Mutations in a minibinder against a Peribacillus faecalis transcriptional regulator

The target was a winged helix-turn-helix transcriptional regulator from Peribacillus faecalis, or possibly one domain of it.

Target sequence: MKDKDFADAASLFKALSDPTRVKIAYLLTIKEQCVCDVAEVAEVSTATASHHLRLLRDIGIASYRKRGKQAFYCIMDETIKQLLNLTIEEKVGEQR

The site was mostly helical and largely hydrophobic, drawing on both ends of the target chain. The binder had 89 residues and four helices.

Starting binder: HRRRLSRKERIIRIGGPLLEKYFGGMPELFRRMYRRLKEVAPTTPAEELVTTMFSLFDETFDEFAEENFADNDEGAEFYRRYRRARRLQ

Predicted complex (target, then binder):
């Protein structure tokens, strides 16, 4: 493992230790989101949402796509998706 | 007797491979992080465990780096990059 990858991994773990950022990351597992929608749902400024989203992209867990003037983010990593979905897992007939 | 994993147990099972993927080359760090995760999980609500897990990883990494990376040029650079990433939160 290269030191660059190792530093990015540490950034990942630090990034997901923040409850607000975990909430934002969870939103990205549901569907592709633009910055404005993330800001509204997470109840933060657009600048703050943009900061969190760029950080998630830079550490490699969020994918980024520009469509015209809008930036869209989503999370595709299956391991990260599974982990985030377990934090707020909804019951699906398996109530225990 | 146990037939399936609780939500917490599933979270812990994902945590191990994640730690091994990123810190498997540093077995002591991996063992510290995973041990602490398992110690905290019983008293942490399931909905908070993912956030707590990553906080533990960050905290444990800080402690490990202070002990080990200060004496190693590559480690010192990696720790500096890690600290910079923490500030970008």
């Amino acid at each position: 493992m290269k030191d660059k990858d190792f530093a990015d991994a540490a950034s990942l773990f630090k990034a997901l230790s923040d409850p607000t950022r975990v909430k934002i990351a969870y939103l990205l597992t549901i569907k592709e989101q633009c910055v404005c929608d993330v800001a509204e749902v997470a109840e933060v400024s657009t600048a703050t949402a943009s900061h969190h989203l760029r950080l998630l992209r830079d550490i490699g867990i969020a994918s980024y796509r520009k469509r015209g003037k809008q930036a869209f983010y989503c999370i595709m990593d299956e391991t990260i998706k599974q982990l985030l979905n377990l934090t707020i897992e909804e019951k699906v007939g398996e109530q225990r | 007797h146990r037939r399936r994993l609780s939500r917490k147990e599933r979270i812990i099972r994902i945590g191990g491979p994640l730690l091994e993927k990123y810190f498997g080359g540093m077995p002591e760090l991996f063992r510290r992080m995973y041990r602490r995760l398992k110690e905290v999980a019983p008293t942490t609500p399931a909905e908070e465990l993912v956030t707590t897990m990553f906080s533990l990883f960050d905290e444990t990494f800080d402690e490990f780096a202070e002990e080990n990376f200060a004496d190693n040029d590559e480690g010192a650079e990696f720790y500096r990059r890690y600290r910079r990433a923490r500030r970008l939160q």

Initially, binder helix 1 lay against target Thr79, Gln82, Leu83 and Leu86, while helices 3 and 4 covered target Phe6, Ala10, Phe13 and their neighbours. All structures, and all verdicts on binding, were computed rather than measured. Each mutant was built on and compared with the best design so far, called the parent sequence. Residues below belong to the binder unless marked as the target's.

1. The mutations were histidine in place of Phe61, glutamine in place of Arg81 and valine in place of Tyr82. Phe61, in helix 3, had rested on target Phe6 and Ala10; in helix 4, Arg81 had grazed target Asp3 and Tyr82 had met target Ala10. For binding to the target, the set was predicted to be harmful. No reliable complex emerged, but losing aromatic cover over target Ala10 was a plausible cause.

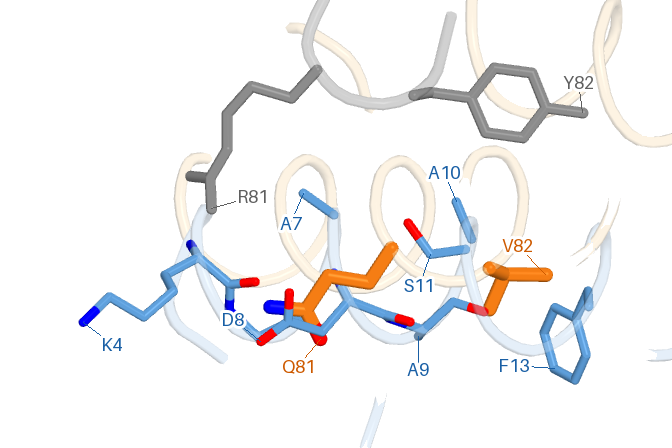
Glutamine in place of Arg81 and valine in place of Tyr82 on the parent's pose, with old side chains gray, new ones orange and target residues, including Ala7, Ala10 and Ser11, blue. These views use one predicted model apiece and draw its polar contacts as dashes; the text goes by what most predictions agree on, which may be fewer bonds.

2. Helix 3 received histidine in place of Glu47 and glycine in place of Val50. Glu47 had brushed target Thr87, and Val50 had sat against target Leu83 and Thr87. Predicted binding after these mutations: greatly reduced. The mutant's placement was uncertain. Glycine offers no side chain for packing and destabilizes helices, either of which could have mattered.

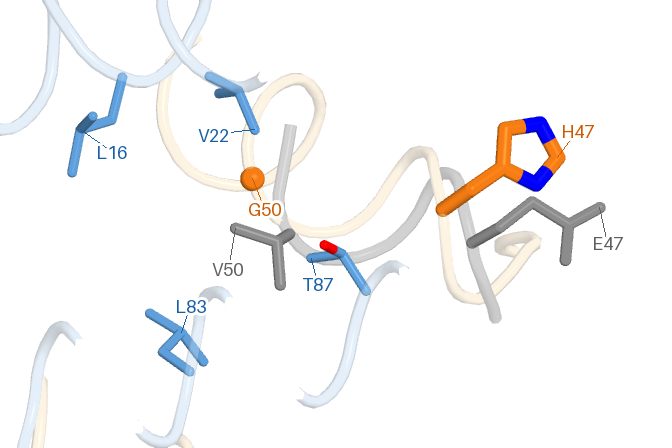
Glycine in place of Val50 and histidine in place of Glu47, overlaid on the parent's pose near target Leu83 and Thr87.

3. This mutant had arginine in place of Gly16, in helix 1, and leucine in place of Phe23, in the following loop. Gly16 had made no lasting contact; Phe23 had touched target Phe6 and Phe13. With these mutations, the parent sequence was predicted to be outperformed, and both were carried forward. Arg16 stayed off the target and Leu23 kept only target Phe13. Elsewhere, Leu18 reached target Ile80 and Phe57 reached target Ala10, while Met53 and Asp58 lost contacts. Arg86 no longer sat close to target Lys14, so eased charge repulsion may have contributed.

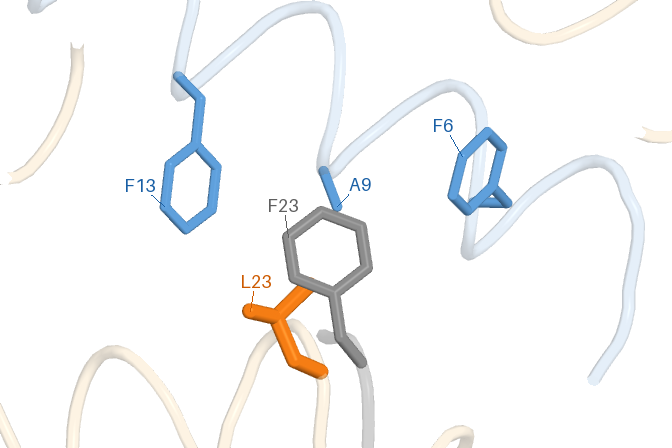
Leucine in place of Phe23, with target Phe6, Ala9 and Phe13.

4. Lysine went in place of Leu18 and methionine in place of Phe57. Leu18, in helix 1, had contacted target Thr79 and Ile80; Phe57, in helix 3, had spanned target Phe6, Ala10 and Phe13. The mutant's predicted affinity decreased sharply. Its contacts could not be assigned, though a charge on one hydrophobic patch and a missing ring on the other were likely liabilities.

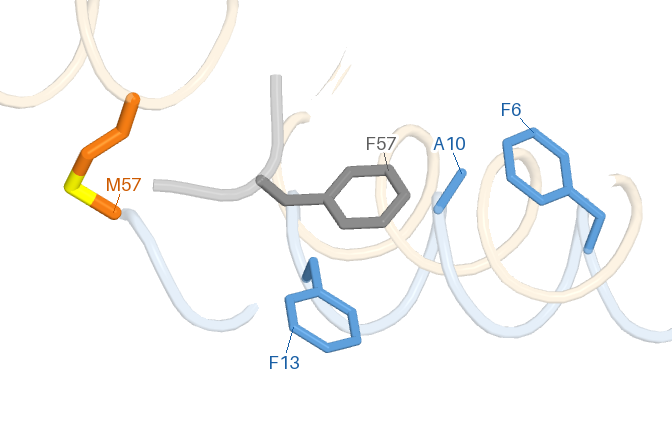
Methionine in place of Phe57, overlaid on the parent's pose near target Phe6, Ala10 and Phe13.

5. The mutations were tyrosine in place of Arg7, glutamine in place of Arg10, leucine in place of Phe54 and valine in place of Tyr82. In helix 1, Arg7 had hydrogen-bonded to the backbone of target Leu86 and Thr87, while Arg10 had touched target Leu86 and paired with target Glu90. Phe54, in helix 3, had nestled among target Phe13, Leu16, Ser17 and Leu83, and Tyr82 had covered target Phe6 and Ala10. Against the target, the set made for a much worse predicted binder. No dependable arrangement was found, and polar and hydrophobic losses could not be separated.

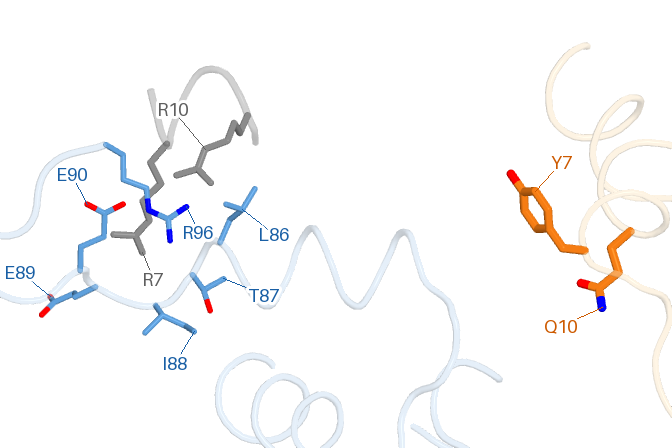
Tyrosine in place of Arg7 and glutamine in place of Arg10, overlaid on the parent's pose near target Leu86, Thr87 and Glu90.

6. This mutant had proline in place of Phe54, tryptophan in place of Phe78 and methionine in place of Gln89. Phe54 had bridged target Phe13 and Leu83, and Phe78, in helix 4, had touched target Phe6. The terminal Gln89 had hydrogen-bonded to the backbone of target Ser11 and Ala15. The binder carrying these mutations fell far short of the parent sequence in predicted binding. It could not be placed with confidence; proline probably distorted helix 3 besides removing a central ring.

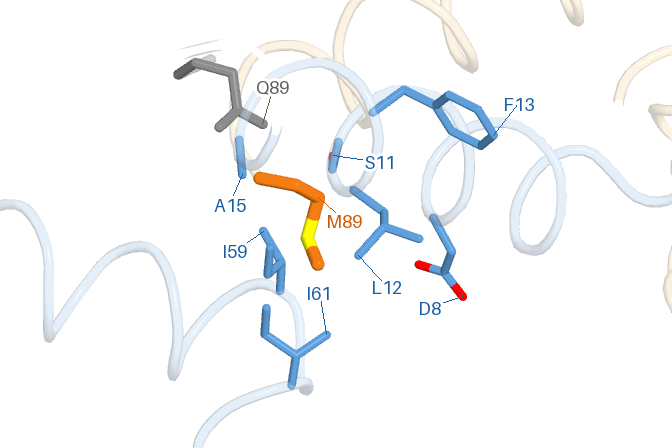
Methionine in place of Gln89, overlaid on the parent's pose near target Ser11 and Ala15.

7. Glutamate went in place of Arg7, leucine in place of Ile11 and arginine in place of Gln89. Arg7 and Gln89 had bonded to the target backbone, and Ile11, in helix 1, had leaned on target Leu86. For binding, the combination was computed to be harmful. The binder sat differently, with Glu7 on target Lys31, Leu11 on target Val41 and Arg89 grazing target Leu86. Glutamate's side chain cannot donate arginine's hydrogen bonds, which may have encouraged the move.

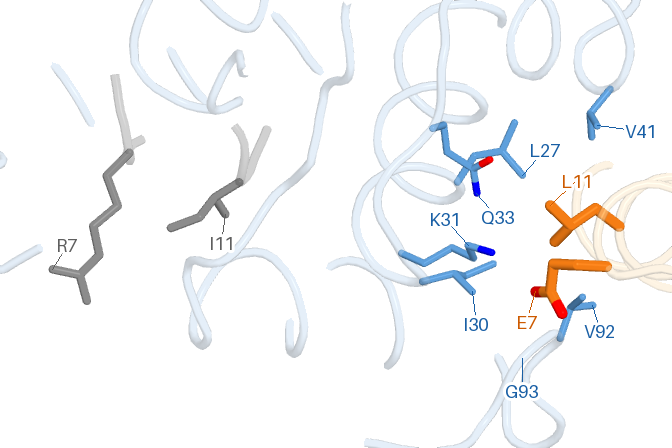
Glutamate in place of Arg7 and leucine in place of Ile11 near target Lys31 and Val41, with the parent overlaid on the new pose.

8. The mutations were lysine in place of Arg4, isoleucine in place of Met33 and serine in place of Glu47. Arg4, in the opening loop, had touched target Arg96; Met33, in helix 2, had reached target Phe13; Glu47 had skimmed target Thr87. Predicted binding after these mutations: reduced. The modelled complex was too uncertain to explain this, although the shorter, branched isoleucine might not have reached target Phe13.

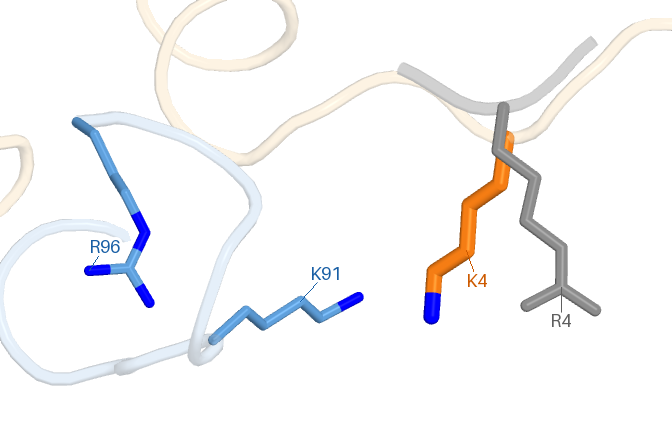
Lysine in place of Arg4, with target Lys91 and Arg96.

9. This mutant had leucine in place of Ile14, glutamine in place of Tyr22, serine in place of Asp58 and arginine in place of Glu74. In helix 1, Ile14 had touched target Gln82 and Leu83, and Tyr22 target Ala9 and Leu12. Asp58 (helix 3) and Glu74 (helix 4) had lacked stable contacts. With all four mutations, the parent sequence was predicted to be far outperformed, and they were carried forward. Leu14 kept the same partners and Arg74 had none. Gln22, Ser58 and Phe61 now met target Phe13, and Met53 regained target Leu83, although Leu18 and Leu23 lost contacts. Removing a charge near target Phe13 may have allowed closer packing, but no mutation was tested alone.

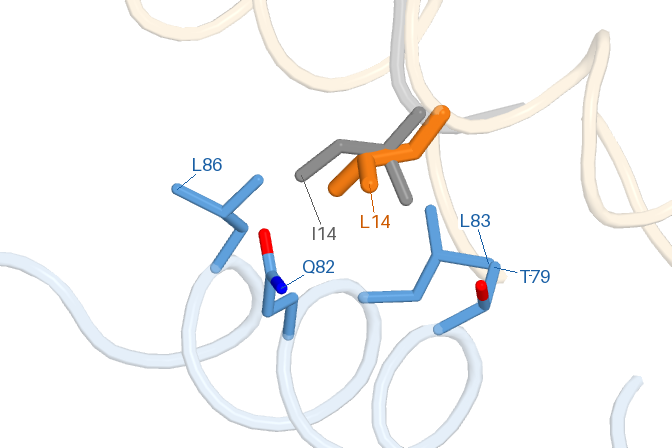
Leucine in place of Ile14, with target Gln82, Leu83 and Leu86.

10. Serine went in place of Leu14, methionine in place of Phe61 and leucine in place of Gln89. Leu14 had contacted target Gln82 and Leu83; Phe61 had covered target Phe6, Ala9, Ala10 and Phe13; Gln89 had bonded to the backbone of target Ser11. The mutant's predicted affinity decreased steeply. No trustworthy geometry resulted, perhaps because both halves of the site lost hydrophobic cover.

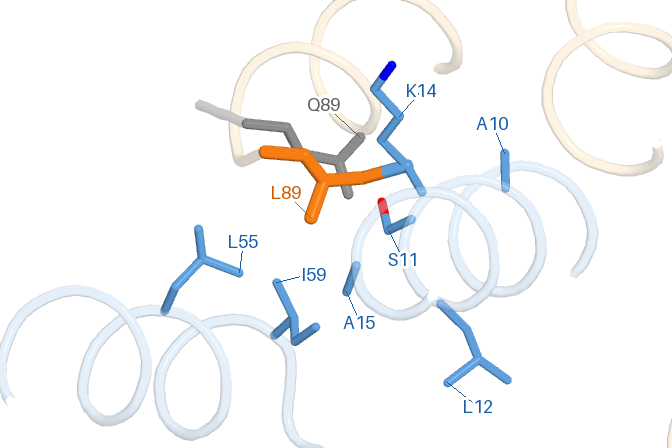
Leucine in place of Gln89, with target Ser11, Lys14 and Ala15.

11. The mutations were lysine in place of Leu29 and arginine in place of Gln89. Leu29, in helix 2, had stayed off the target, whereas Gln89 had engaged target Ser11 and Lys14. Against the target, the pair made for a much worse predicted binder. Lys29 found no partner, and Arg89 only brushed target Arg21, His51, His52 and Leu55. Despite some new packing, Lys21 lost a salt bridge to target Asp77, Met26 lost target Phe6 and Met33 lost target Phe13. Lysine may have unsettled that stretch of the binder, or arginine may have suited the nearby basic target surface poorly.

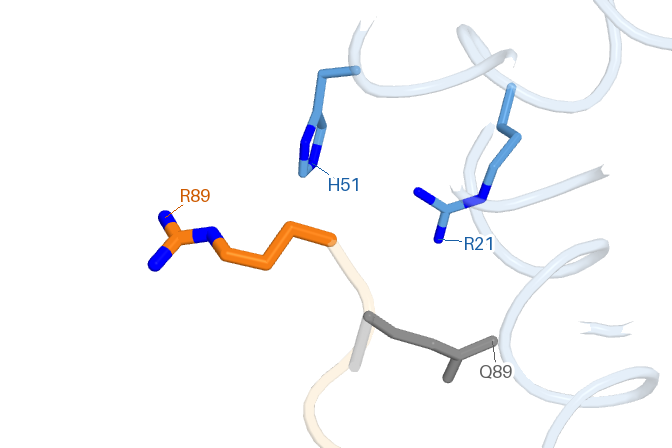
Arginine in place of Gln89 near target Arg21 and His51, with the parent overlaid on the new pose.

12. This mutant had arginine in place of Pro17, lysine in place of Arg81 and valine in place of Ala85. Pro17, in helix 1, had grazed target Thr79; in helix 4, Arg81 had held no contact and Ala85 had skimmed target Ala7 and Ser11. The binder carrying these mutations outperformed the parent sequence in predicted binding, and all were carried forward. The new side chains touched the target lightly at most, but Leu18 regained target Ile80, Phe54 traded target Leu12 for Leu83, and Gln22 moved from target Phe13 to Leu12. Removing proline possibly steadied helix 1.

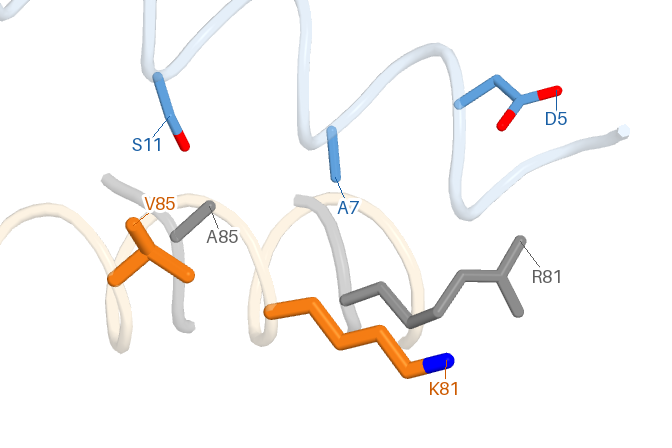
Lysine in place of Arg81 and valine in place of Ala85, with target Asp5, Ala7 and Ser11.

13. Helix 1 received tyrosine in place of Arg17 and lysine in place of Leu18. Arg17 had brushed target Thr79 and Gln82, and Leu18 had rested on target Ile80. For binding, the pair was predicted to be very harmful. The interface was unresolved. As in mutant 4, lysine probably suited the hydrophobic target Ile80 poorly.

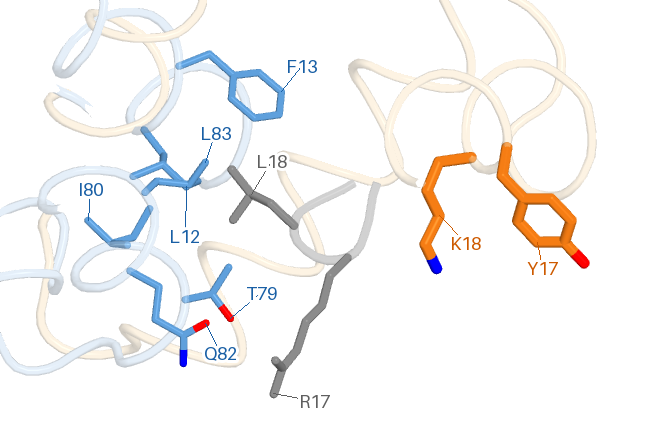
Lysine in place of Leu18 and tyrosine in place of Arg17, overlaid on the parent's pose near target Thr79 and Ile80.

14. Valine went in place of Arg10, histidine in place of Phe54 and aspartate in place of Arg86. Arg10 had touched target Leu86, Phe54 had bridged target Phe13 and Leu83, and Arg86, in helix 4, had again lain against the like-charged target Lys14. Predicted binding after these mutations: greatly reduced. No convincing complex was obtained. Any attraction between aspartate and target Lys14 was presumably outweighed, perhaps by the smaller, polar ring at position 54.

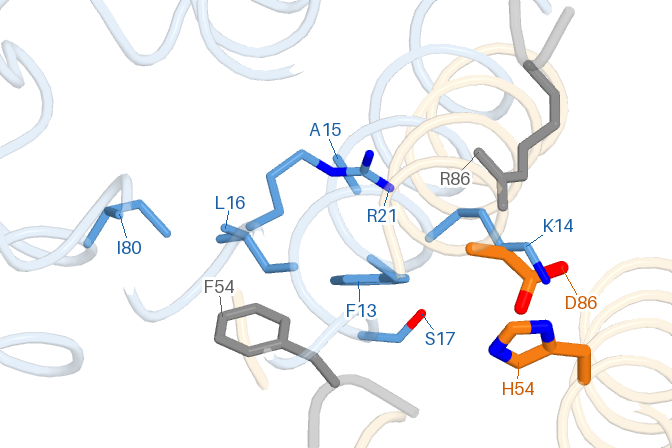
Histidine in place of Phe54 and aspartate in place of Arg86, overlaid on the parent's pose near target Phe13, Lys14 and Leu16.

15. The mutations were asparagine in place of Arg7 and threonine in place of Val50. Arg7 had bonded to the backbone of target Leu86, Thr87 and Ile88; Val50 had contacted target Leu83 and Thr87. With these mutations made, the parent sequence remained the better predicted binder. Asn7 merely grazed target Leu86 and Glu90, while Thr50 hydrogen-bonded to target Thr87. That bond and added packing by Ile11 and Leu14 apparently did not compensate for arginine's reach and valine's nonpolar surface.

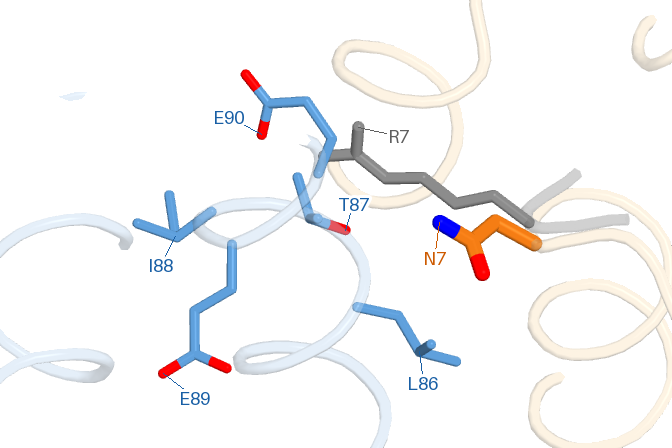
Asparagine in place of Arg7, with target Leu86, Thr87, Ile88 and Glu90.

16. Helix 1 received phenylalanine in place of Leu18 and tyrosine in place of Lys21. Leu18 had touched target Ile80, and Lys21 had paired with target Asp77. The mutant's predicted affinity decreased greatly. Phe18 spread across target Leu12, Phe13, Thr79 and Ile80, but Tyr21 held no contact and Arg7 lost its bond to target Ile88. The missing salt bridge, or a bulky ring nudging helix 1, could have been responsible.

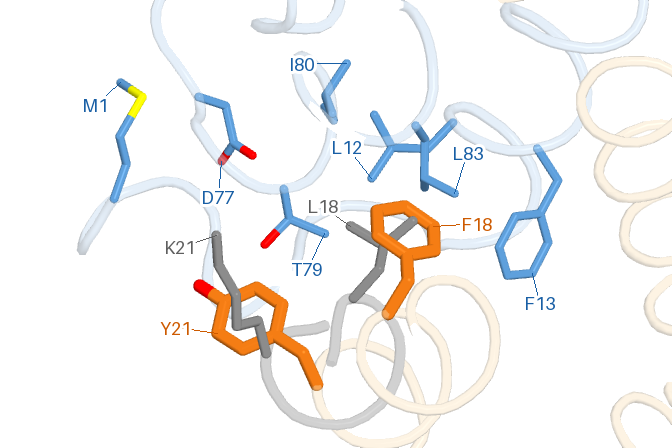
Phenylalanine in place of Leu18 and tyrosine in place of Lys21, with target Phe13, Asp77 and Ile80.

17. This mutant had tryptophan in place of Leu18, valine in place of Gly25 and tryptophan in place of Gln89. Leu18 had met target Ile80, the loop residue Gly25 had lacked a partner, and Gln89 had skimmed target Ala15, His51 and Leu55. Against the target, the set made for a far worse predicted binder. Trp18 reached the same residues as Phe18 had, while Val25 and Trp89 made no lasting contact. Arg7 again lost target Ile88, suggesting that bulk at position 18 shifted helix 1.

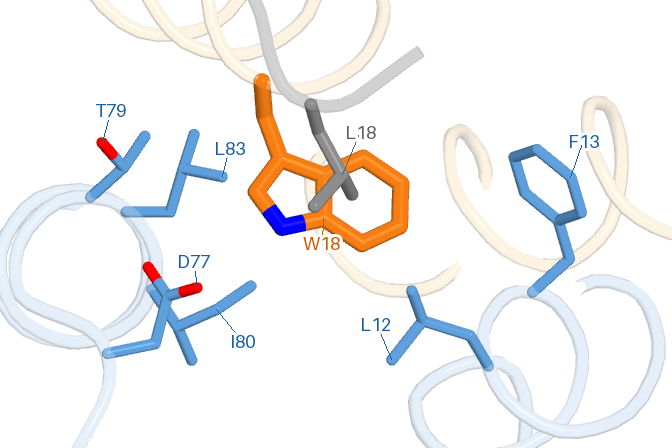
Tryptophan in place of Leu18, with target Leu12, Phe13, Thr79 and Ile80.

18. Phenylalanine went in place of Lys21, alanine in place of Leu23 and isoleucine in place of Ser55. Lys21 had paired with target Asp77, Leu23 had grazed target Ala9, and Ser55, in helix 3, had brushed target Ser17. The binder carrying these mutations trailed the parent sequence badly in predicted binding. Its position was uncertain, but loss of the salt bridge was a possible cause shared with mutant 16.

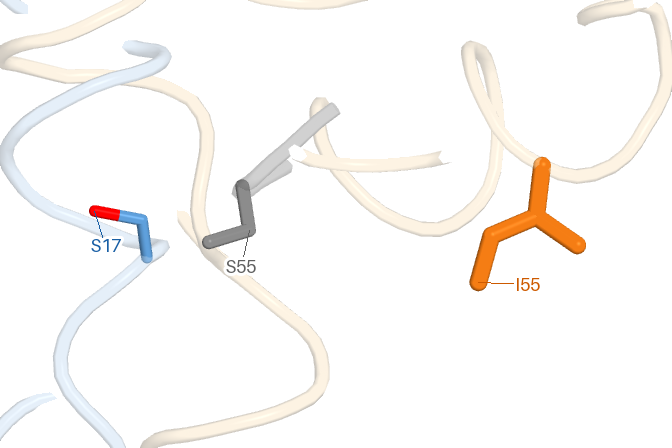
Isoleucine in place of Ser55, overlaid on the parent's pose near target Ser17.

The best design was mutant 12, which also held the mutations of mutants 3 and 9. It was predicted to bind far better than the starting binder, with a confidently modelled interface.

Final binder: HRRRLSRKERIIRLGRRLLEKQLGGMPELFRRMYRRLKEVAPTTPAEELVTTMFSLFSETFDEFAEENFADNDRGAEFYRKYRRVRRLQ

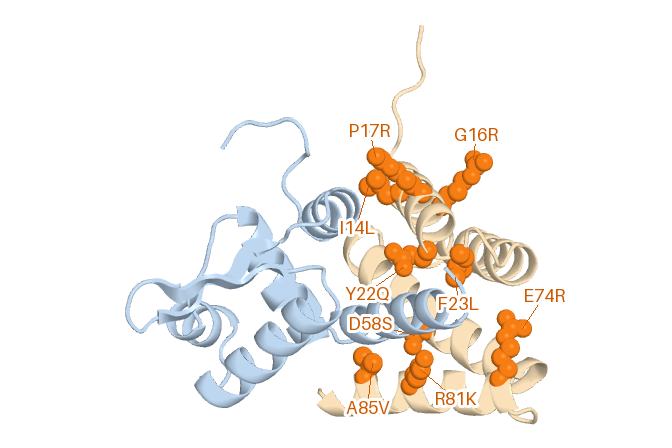
The whole final complex, with the target pale blue, the binder pale orange and side chains that differ from the start as orange spheres.

The predictions favored a hydrophobic centre held by polar contacts at its edge, though mutations always came in groups, so each preference is an inference. At the centre they favored phenylalanines at binder positions 54, 57 and 61 around target Phe13, supported by Leu19, Met33 and a small, neutral Ser58. Met26 and Phe78 covered target Phe6, and Tyr82 covered target Ala10. Against target Ile80, Leu83 and Leu86 they favored medium-sized nonpolar side chains: Ile11, Leu14, Leu18, Val50 and Met53. At the edge they favored long, basic ones, with Arg7 bonding to the backbone of target Leu86 through Ile88 and Lys21 pairing with target Asp77.

The predictions disfavored mutants that replaced the central phenylalanines, put a charge or a large ring at position 18, put serine at 14 or glycine or threonine at 50, or gave up Arg7, Lys21 or Gln89. Wider packing did not bring better predicted binding when polar anchors were lost along with it.